# Fitting a minibinder to a Klebsiella AraC family regulator

Exposed hydrocarbon and unpaired backbone groups ask different things of a binder: one needs nonpolar side chains of matching shape, the other well-aligned hydrogen bonds. This site on an AraC family transcriptional regulator from Klebsiella pneumoniae presented both, with many leucines and valines beside an accessible strand edge.

Target sequence: MRDALFDLCRRFADAHVDSSGVAVTPVPGITLVRALHPGDLQAAIARPLVAMLLQGRKSVTTGLASFDYGPGEAMVIAADVATTSQITEASQRFPYYALVLELDLAILRELQEAGPSRAG

Starting binder: DEFLAVPVRYIEGPRADGLEGVVLPFDRDIEVDDPDDPEEFARVVKEAFRRLAERYLRELAAR

Structure prediction before any mutation:
């Protein structure tokens, strides 16, 4: 299977991840996540984000729905919601990789209320 | 920034029930010309998110 996006992201992540498995990318708001092992359940109020899963699997439960997704699938969270999540497939030989865009609604709302230009 | 404008319009615009959390396929078939060029990296990852944002907005409009 040809997957130039995955190869590109894997090369970047492997070169730049910190000790927590997070790599800051040159694009503001976009990070890469690498995990070498499945994680514990994590509970959070999820902020708006898009997570593209490149390798591995992840489980996310909201109050009313459960999502289990793998390579080629993206989780889109468009509002603040309570979640429980867990990386469910990851190993040193086949690490979890995800490309994540974090959205900052507070900054975007302030721009909207100030009446930003519509020219762009 | 055109790339960020698509997600912003969705988050601040009308919302259809059942799309506050969703899983969608994304397009992985994006050509990479120079994988060692930071500008190419940025172009490729922005394009991936742009295609996904377009798919998400299409799904929302179909409701």
């Amino acid at each position: 299977m040809r997957d130039a996006l995955f190869d590109l992201c894997r090369r970047f992540a492997d070169a730049h991840v910190d000790s927590s498995g997070v790599a800051v990318t040159p694009v503001p708001g976009i990070t890469l996540v690498r995990a070498l092992h499945p994680g514990d359940l994590q509970a959070a109020i999820a902020r708006p984000l898009v997570a593209m899963l490149l390798q591995g699997r992840k489980s996310v439960t909201t109050g009313l729905a459960s999502f289990d997704y793998g390579p080629g699938e993206a989780m889109v969270i468009a509002a603040d919601v309570a979640t429980t999540s867990q990386i469910t497939e990851a190993s040193q030989r086949f690490p979890y990789y995800a490309l994540v865009l974090e959205l900052d609604l507070a900054i975007l709302r302030e721009l909207q209320e100030a009446g930003p230009s519509r020219a762009g | 920034d055109e790339f960020l404008a698509v997600p912003v319009r969705y988050i601040e615009g009308p919302r259809a029930d059942g799309l506050e959390g969703v899983v969608l396929p994304f397009d992985r078939d994006i050509e990479v010309d120079d994988p060692d060029d930071p500008e190419e990296f940025a172009r490729v990852v922005k394009e991936a998110f742009r295609r996904l944002a377009e798919r998400y907005l299409r799904e929302l409009a179909a409701r």

The 63-residue binder paired a strand with the target's backbone at Ala74 and Val76, and set two helices and several loops against the surrounding surface. All structures and binding effects described here are model predictions, not experimental findings.

Each mutant was made from, and compared with, the incumbent, the best design up to that point. Mutations always refer to the binder.

## E20D and D27N

The loop mutations E20D and D27N left the ranking about the same. Binder Glu20 had formed a backbone hydrogen bond with target Ala78, whereas the shorter Asp20 only grazed that region. Asn27 gave up the aspartate's faint contact with target Leu5. Neither mutation was kept.

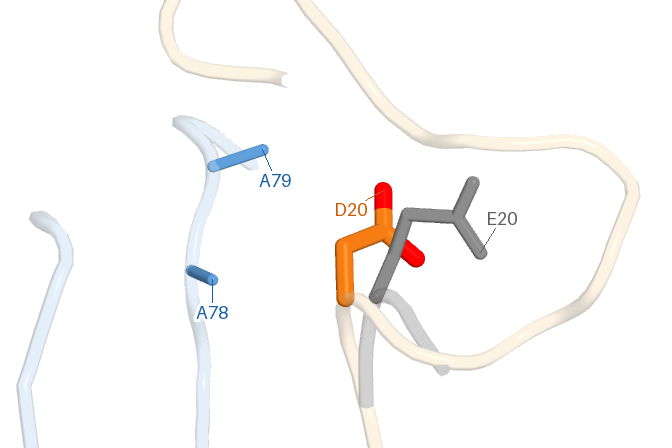
E20D near target Ala78 and Ala79, with the old side chain in gray, the new one in orange and target residues in blue. In every panel, a dashed line is a polar contact in that particular model; only those that persist from model to model count as bonds in the text.

## F3Y and F41Q

Combining F3Y with F41Q made no clear difference by the score. Binder Phe41, in the second helix, had nestled among target Leu8, Phe12, Thr25, Pro26 and Leu32; polar glutamine retained only Leu8. In the first helix, Tyr3 reached target Val27 and Leu101, where Phe3 had held no lasting contact. Gain may have offset loss, and the incumbent stayed.

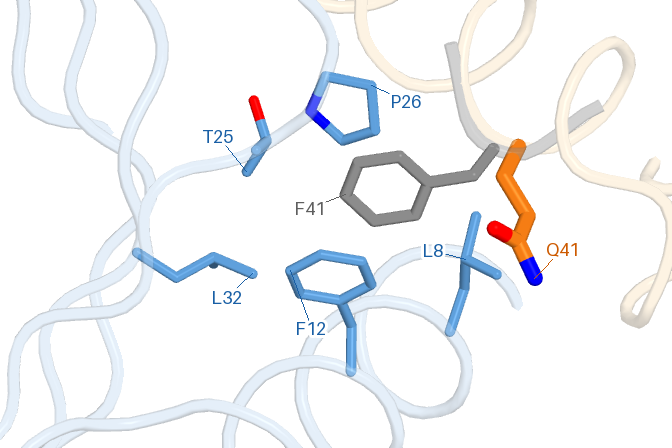
F41Q with target Leu8, Phe12, Thr25, Pro26 and Leu32.

## D29W and F49W

The D29W/F49W mutant ranked level with the incumbent and was set aside. Binder Phe49, in the second helix, had lain against target Ile30, Val50, Met52, Leu99 and Leu101. The larger indole traded Ile30 and Leu99 for Leu103, while the binder's loop residue Trp29 found target Arg2. Extra aromatic bulk brought no net benefit.

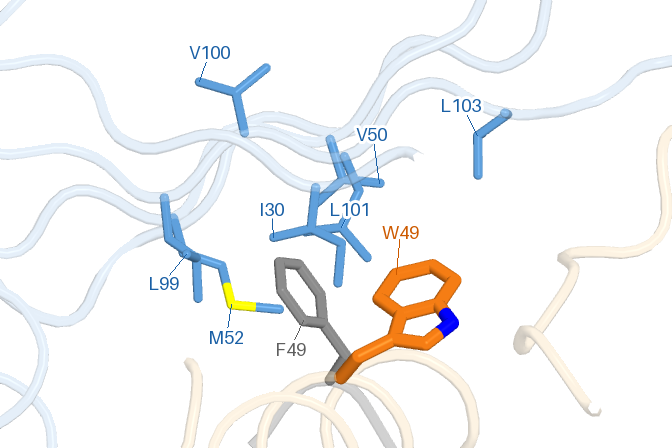
F49W among target Ile30, Val50, Met52, Leu99, Leu101 and Leu103.

## L4A and I11V

Trimming the first helix with L4A and I11V was predicted to leave the complex about as stable. Binder position 4 was marginal with either side chain. Val11 lost the isoleucine's contacts with target Leu103 and Leu105, but binder Tyr10 and Glu20 picked up target Leu108 and Val81, respectively, perhaps compensating. The pair was dropped.

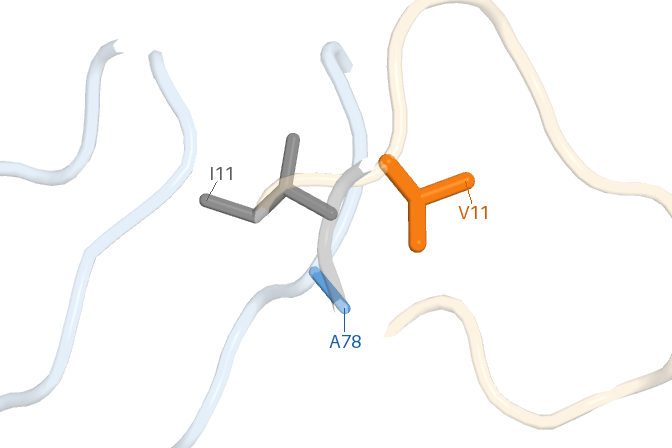
I11V near target Ala78, with the old binder superimposed on the new pose.

## I11V

Alone, I11V also scored on a par with the incumbent and was not adopted. The binder's valine made no persistent contact, and nothing was gained elsewhere. This suggested that the isoleucine's reach to target Leu103 and Leu105 contributed little.

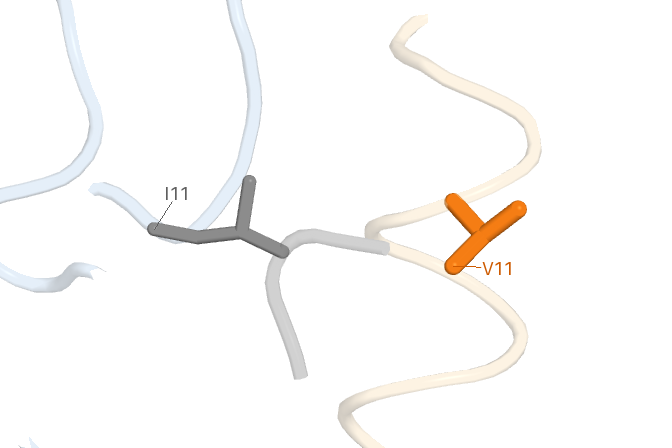
I11V with the old binder superimposed on the new pose and no target residue near enough to draw.

## L24M and F41I

No clear change in rank followed L24M with F41I. In the binder's strand, Met24 preserved the hydrogen bond to target Ala74, which needs only backbone atoms. Ile41 kept target Leu8, Phe12 and Pro26, and exchanged Thr25 and Leu32 for Cys9. An aromatic ring seemed optional there, though the incumbent retained it.

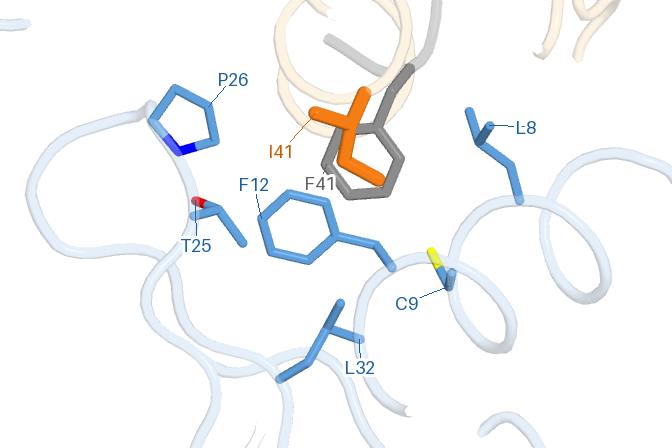
F41I with target Leu8, Cys9, Phe12, Thr25, Pro26 and Leu32.

## E12L

E12L, in the first helix, was neither superior nor inferior by the score. Binder Glu12 had merely brushed target Arg109, while leucine met Pro48, Ala78, Leu103 and Asp104. Binder Tyr10 lost target Ala78, but the contacts did not explain why the added packing earned nothing. Glutamate stayed.

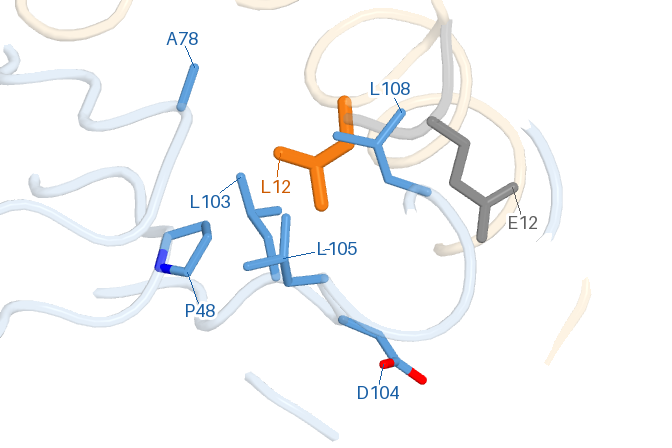
E12L with target Pro48, Ala78, Leu103 and Asp104, the old binder superimposed on the new pose.

## E12A and R15A

With E12A and R15A, the ranking held steady. Binder Ala12 remained peripheral, and Ala15 lost the loop arginine's hydrogen bond to the backbone of target Ala78. Binder Glu20 also released Ala78, instead hydrogen bonding to target Thr62 and touching Leu64 and Val81. This loop apparently had comparable alternative arrangements. Neither alanine was kept.

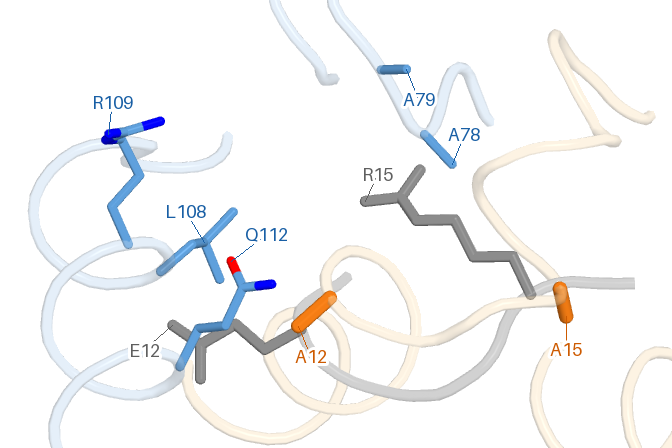
E12A and R15A near target Ala78, Ala79, Arg109 and Gln112.

## E12N

The E12N mutant likewise tied with the incumbent, which remained in place. The binder's asparagine skimmed target Gln112 in place of Arg109. Acidic, neutral polar and nonpolar residues had now fared alike at position 12.

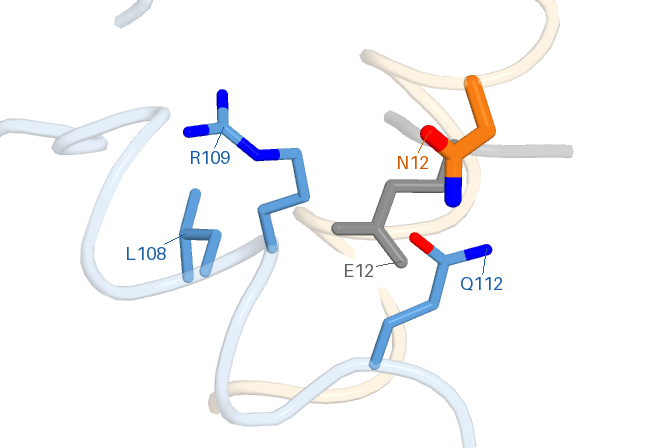
E12N beside target Leu108, Arg109 and Gln112.

## R28A and V44A

R28A with V44A had little predicted effect on stability and was not retained. Binder Arg28, in a loop, had formed a salt bridge with target Asp3, hydrogen bonded to the Leu54 backbone and rested against Gly72; alanine touched only Leu5. In the second helix, Ala44 loosened the contact with target Leu8. Exposed polar interactions compete with water, which may explain why the arginine was dispensable.

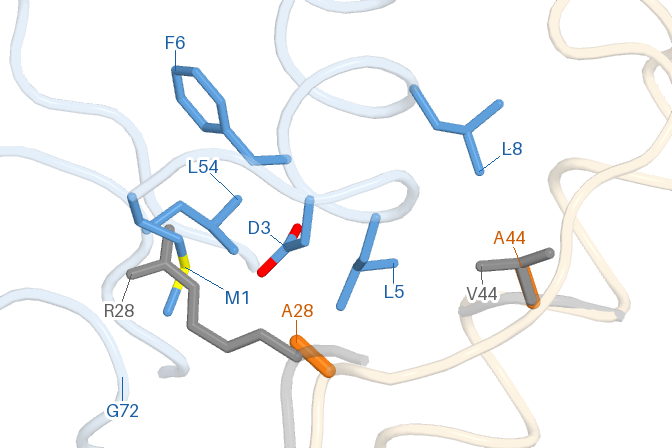
R28A and V44A with target Asp3, Leu5, Leu8, Leu54 and Gly72.

## Y56R

Y56R ranked about the same and went no further. Binder Tyr56, late in the second helix, had covered target Val76, whereas arginine found no regular partner. The loss may have been cheap because binder Val22 also covered that residue.

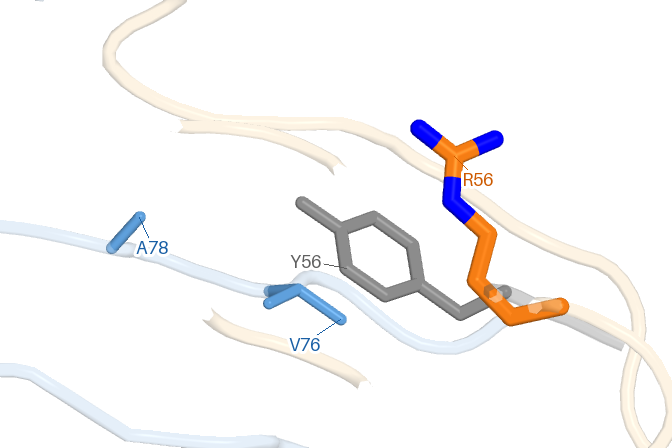
Y56R near target Val76 and Ala78.

## E31Q and F49M

By the score, E31Q with F49M matched the incumbent without replacing it. The binder's loop position 31 stayed clear of the target. Flexible Met49 kept target Val50, Met52 and Leu101 but lost Ile30 and Leu99. Tryptophan had preserved the same partners, suggesting that this pocket accepted varied large hydrophobic shapes.

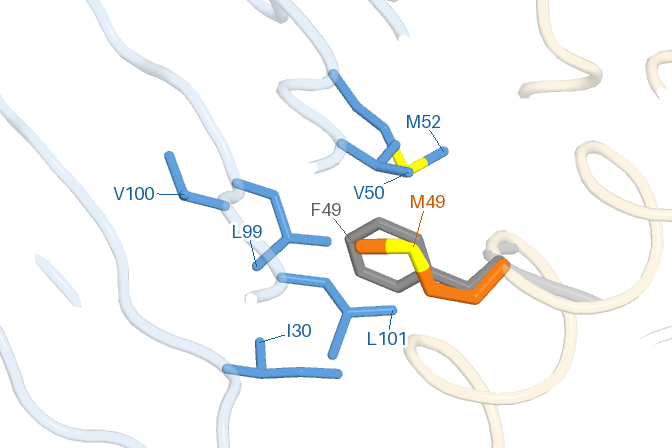
F49M among target Ile30, Val50, Met52, Leu99 and Leu101.

## P7V

P7V was predicted to stabilize the complex, and this mutant became the incumbent. Binder Pro7, within the first helix, had touched target Leu103; valine engaged Leu101 and Leu108. Its neighbors shifted too: binder Leu4 reached target Gln112, and Tyr10 left target Ala78 for Val50 and Val76. The backbone bond from binder Glu20 to Ala78 was lost.

Proline lacks the amide hydrogen that normally helps hold a helix together. Restoring it while supplying a compact nonpolar side chain plausibly seated the helix better against the target's leucines.

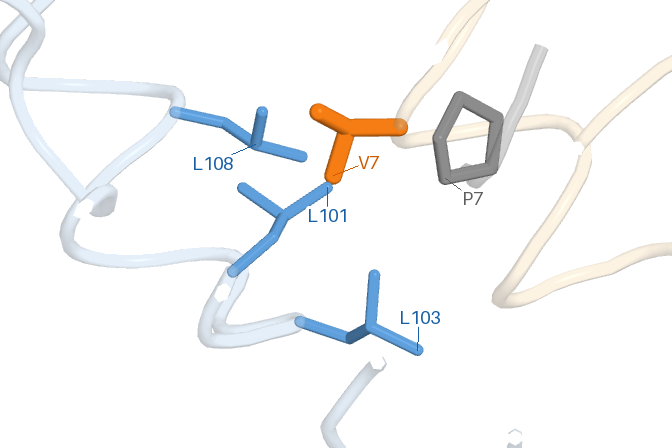
P7V with target Leu101, Leu103 and Leu108.

## L4R and D29S

L4R and D29S together did not appreciably move the ranking, and both were discarded. Binder Arg4 kept target Gln112 and exchanged Leu108 for Leu111, its hydrocarbon stem perhaps standing in for leucine. Ser29 shed only a glancing contact with target Met1.

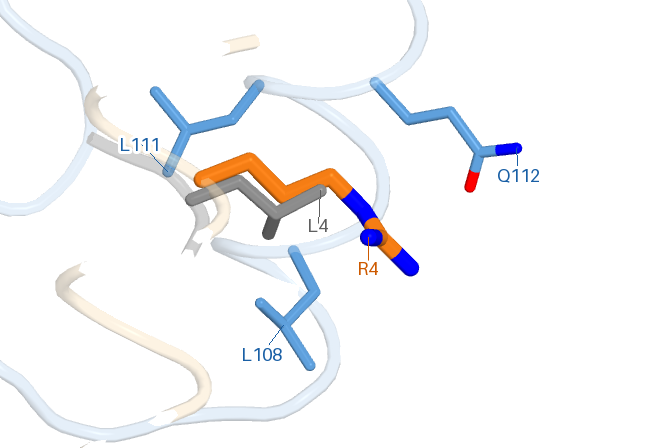
L4R beside target Leu108, Leu111 and Gln112.

## F41G and V45L

The second-helix mutant F41G/V45L ranked worse and was rejected. Binder Gly41 abandoned the phenylalanine's pocket, apart from a trace of contact with target Leu8, and binder Val32 lost Leu8 as well. Leu45 added target Thr25 and Ile30 to the valine's contact with Leu99.

Glutamine and isoleucine had been tolerated at position 41, so the likely problem was having no side chain at all, along with glycine's poor helix propensity. A cost from V45L could not be excluded.

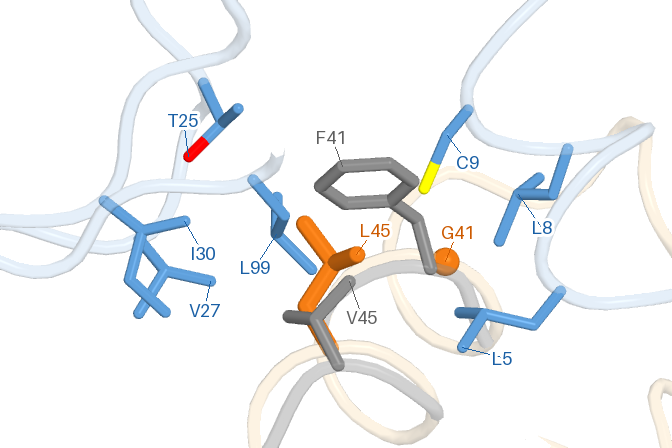
F41G and V45L with target Leu8, Thr25, Ile30 and Leu99.

## V7L and Y10L

Introducing V7L and Y10L was predicted to destabilize the complex, so the incumbent stood. Binder Tyr10 had spanned target Val50, Val76, Leu101 and Leu103; leucine only grazed the valines. Leu7 exchanged target Leu108 for Leu103, while binder Phe3 and Leu4 lost target Leu101 and Leu108, respectively.

Despite gains elsewhere, including the restored bond to target Ala78, the first helix seemed to fit less well. The missing ring, the longer residue at position 7, or both could have been responsible.

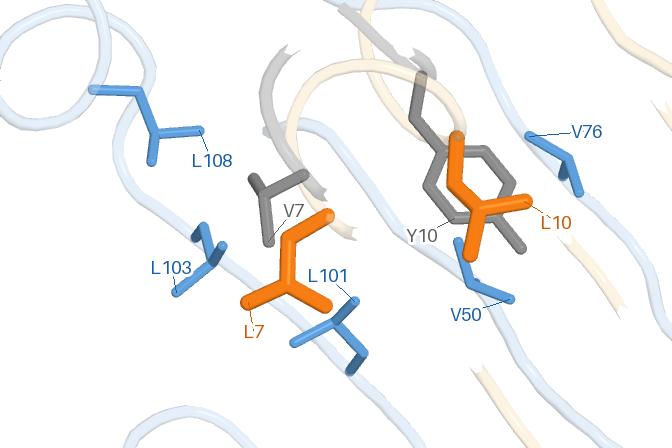
V7L and Y10L with target Val50, Val76, Leu101, Leu103 and Leu108.

## D36H

D36H was essentially neutral by the score and was not carried forward. Binder Asp36, in a loop, had formed a salt bridge with target Arg11, and histidine supplied no replacement. That ion pair apparently added little.

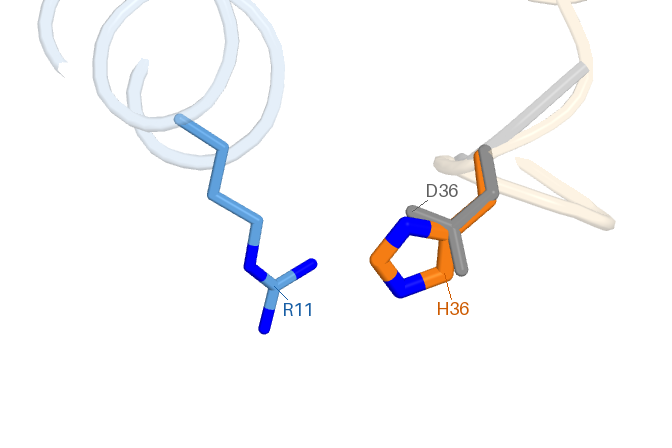
D36H near target Arg11.

## R28Y and L52F

The R28Y/L52F mutant was superior by the score and took over as incumbent. In the second helix, binder Phe52 kept the leucine's contacts with target Met52 and Ala74 and extended to Val50 and Val76, although binder Tyr10 let go of Val76. Binder Tyr28 gave up the arginine's salt bridge and hydrogen bond, lying against target Met1, Asp3 and Gly72.

Fuller coverage of the nonpolar strand surface offered a plausible explanation, but neither mutation was tested alone.

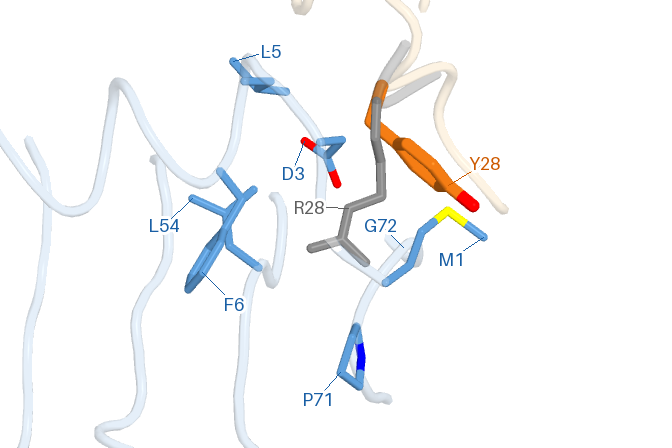
R28Y with target Met1, Asp3, Leu54 and Gly72.

## G21A and Y28H

Adding G21A and Y28H gave a mutant that ranked better, and both were kept. In the binder's strand, the Ala21 methyl group met target Phe67, which glycine had only brushed. Binder His28 lost target Gly72 but retained Met1 and hydrogen bonded to Asp3. Binder Glu20 left target Thr62 and regained its backbone bond with Ala78, while binder Phe26 reached target Met1.

Alanine may have steadied the strand, and histidine may have suited the acidic Asp3; their separate contributions remained unknown.

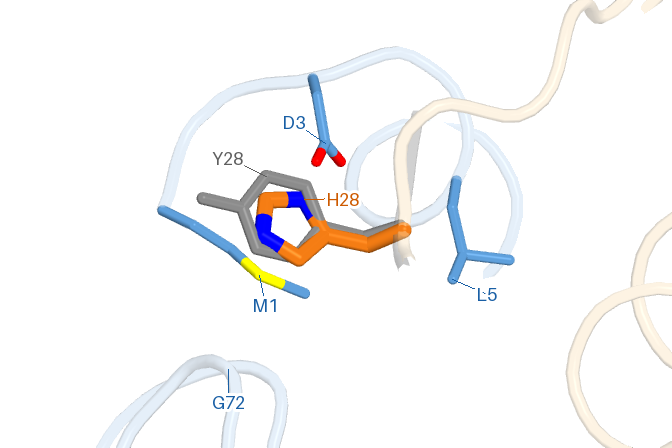
Y28H with target Met1, Asp3, Leu5 and Gly72.

## The resulting design

The best design overall carried P7V, G21A, R28H (by way of tyrosine) and L52F. It ranked far better than the starting binder, and its interface was predicted with confidence.

Final binder: DEFLAVVVRYIEGPRADGLEAVVLPFDHDIEVDDPDDPEEFARVVKEAFRRFAERYLRELAAR

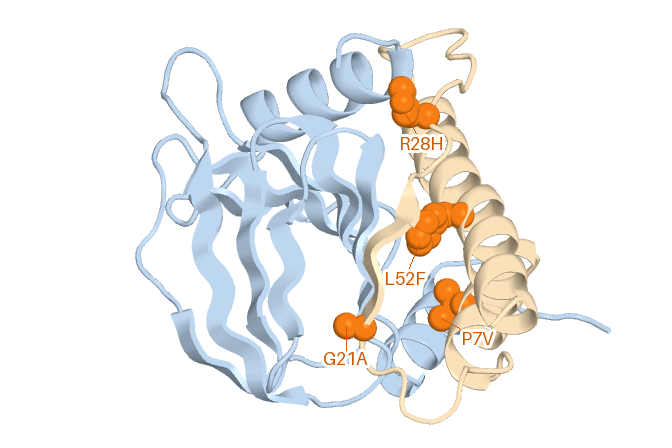
The final complex, with the target in pale blue, the binder in pale orange and side chains that differ from the start as orange spheres.

## What this target wants from a binder

The predictions favored broad nonpolar coverage around a paired strand. Binder Glu20, Val22, Leu24 and Phe26 made backbone hydrogen bonds to target Ala78, Val76, Ala74 and Gly72, respectively. Binder Val23 and Phe26 also packed extensively, although neither was varied.

In the binder's first helix, the favored arrangement was valine at position 7 and tyrosine at 10, facing the target's patch around Leu101, Leu103 and Leu108. In the second, it was a substantial side chain at 41, a large hydrophobic residue at 49, and phenylalanine at 52 over target Val50, Met52, Ala74 and Val76. Alanine at 21 and histidine at 28 completed the preferred set, though the evidence for positions 21, 28 and 52 came only from paired mutations.

The predictions argued against proline at 7, glycine at 41 combined with leucine at 45, and leucines at both 7 and 10. They were largely indifferent to the changes tried at binder positions 4, 11, 12 and 56, and to losing the salt bridges to target Asp3 and Arg11. They favored fitting side chains to the target's hydrophobic surface over preserving charge pairs at its rim.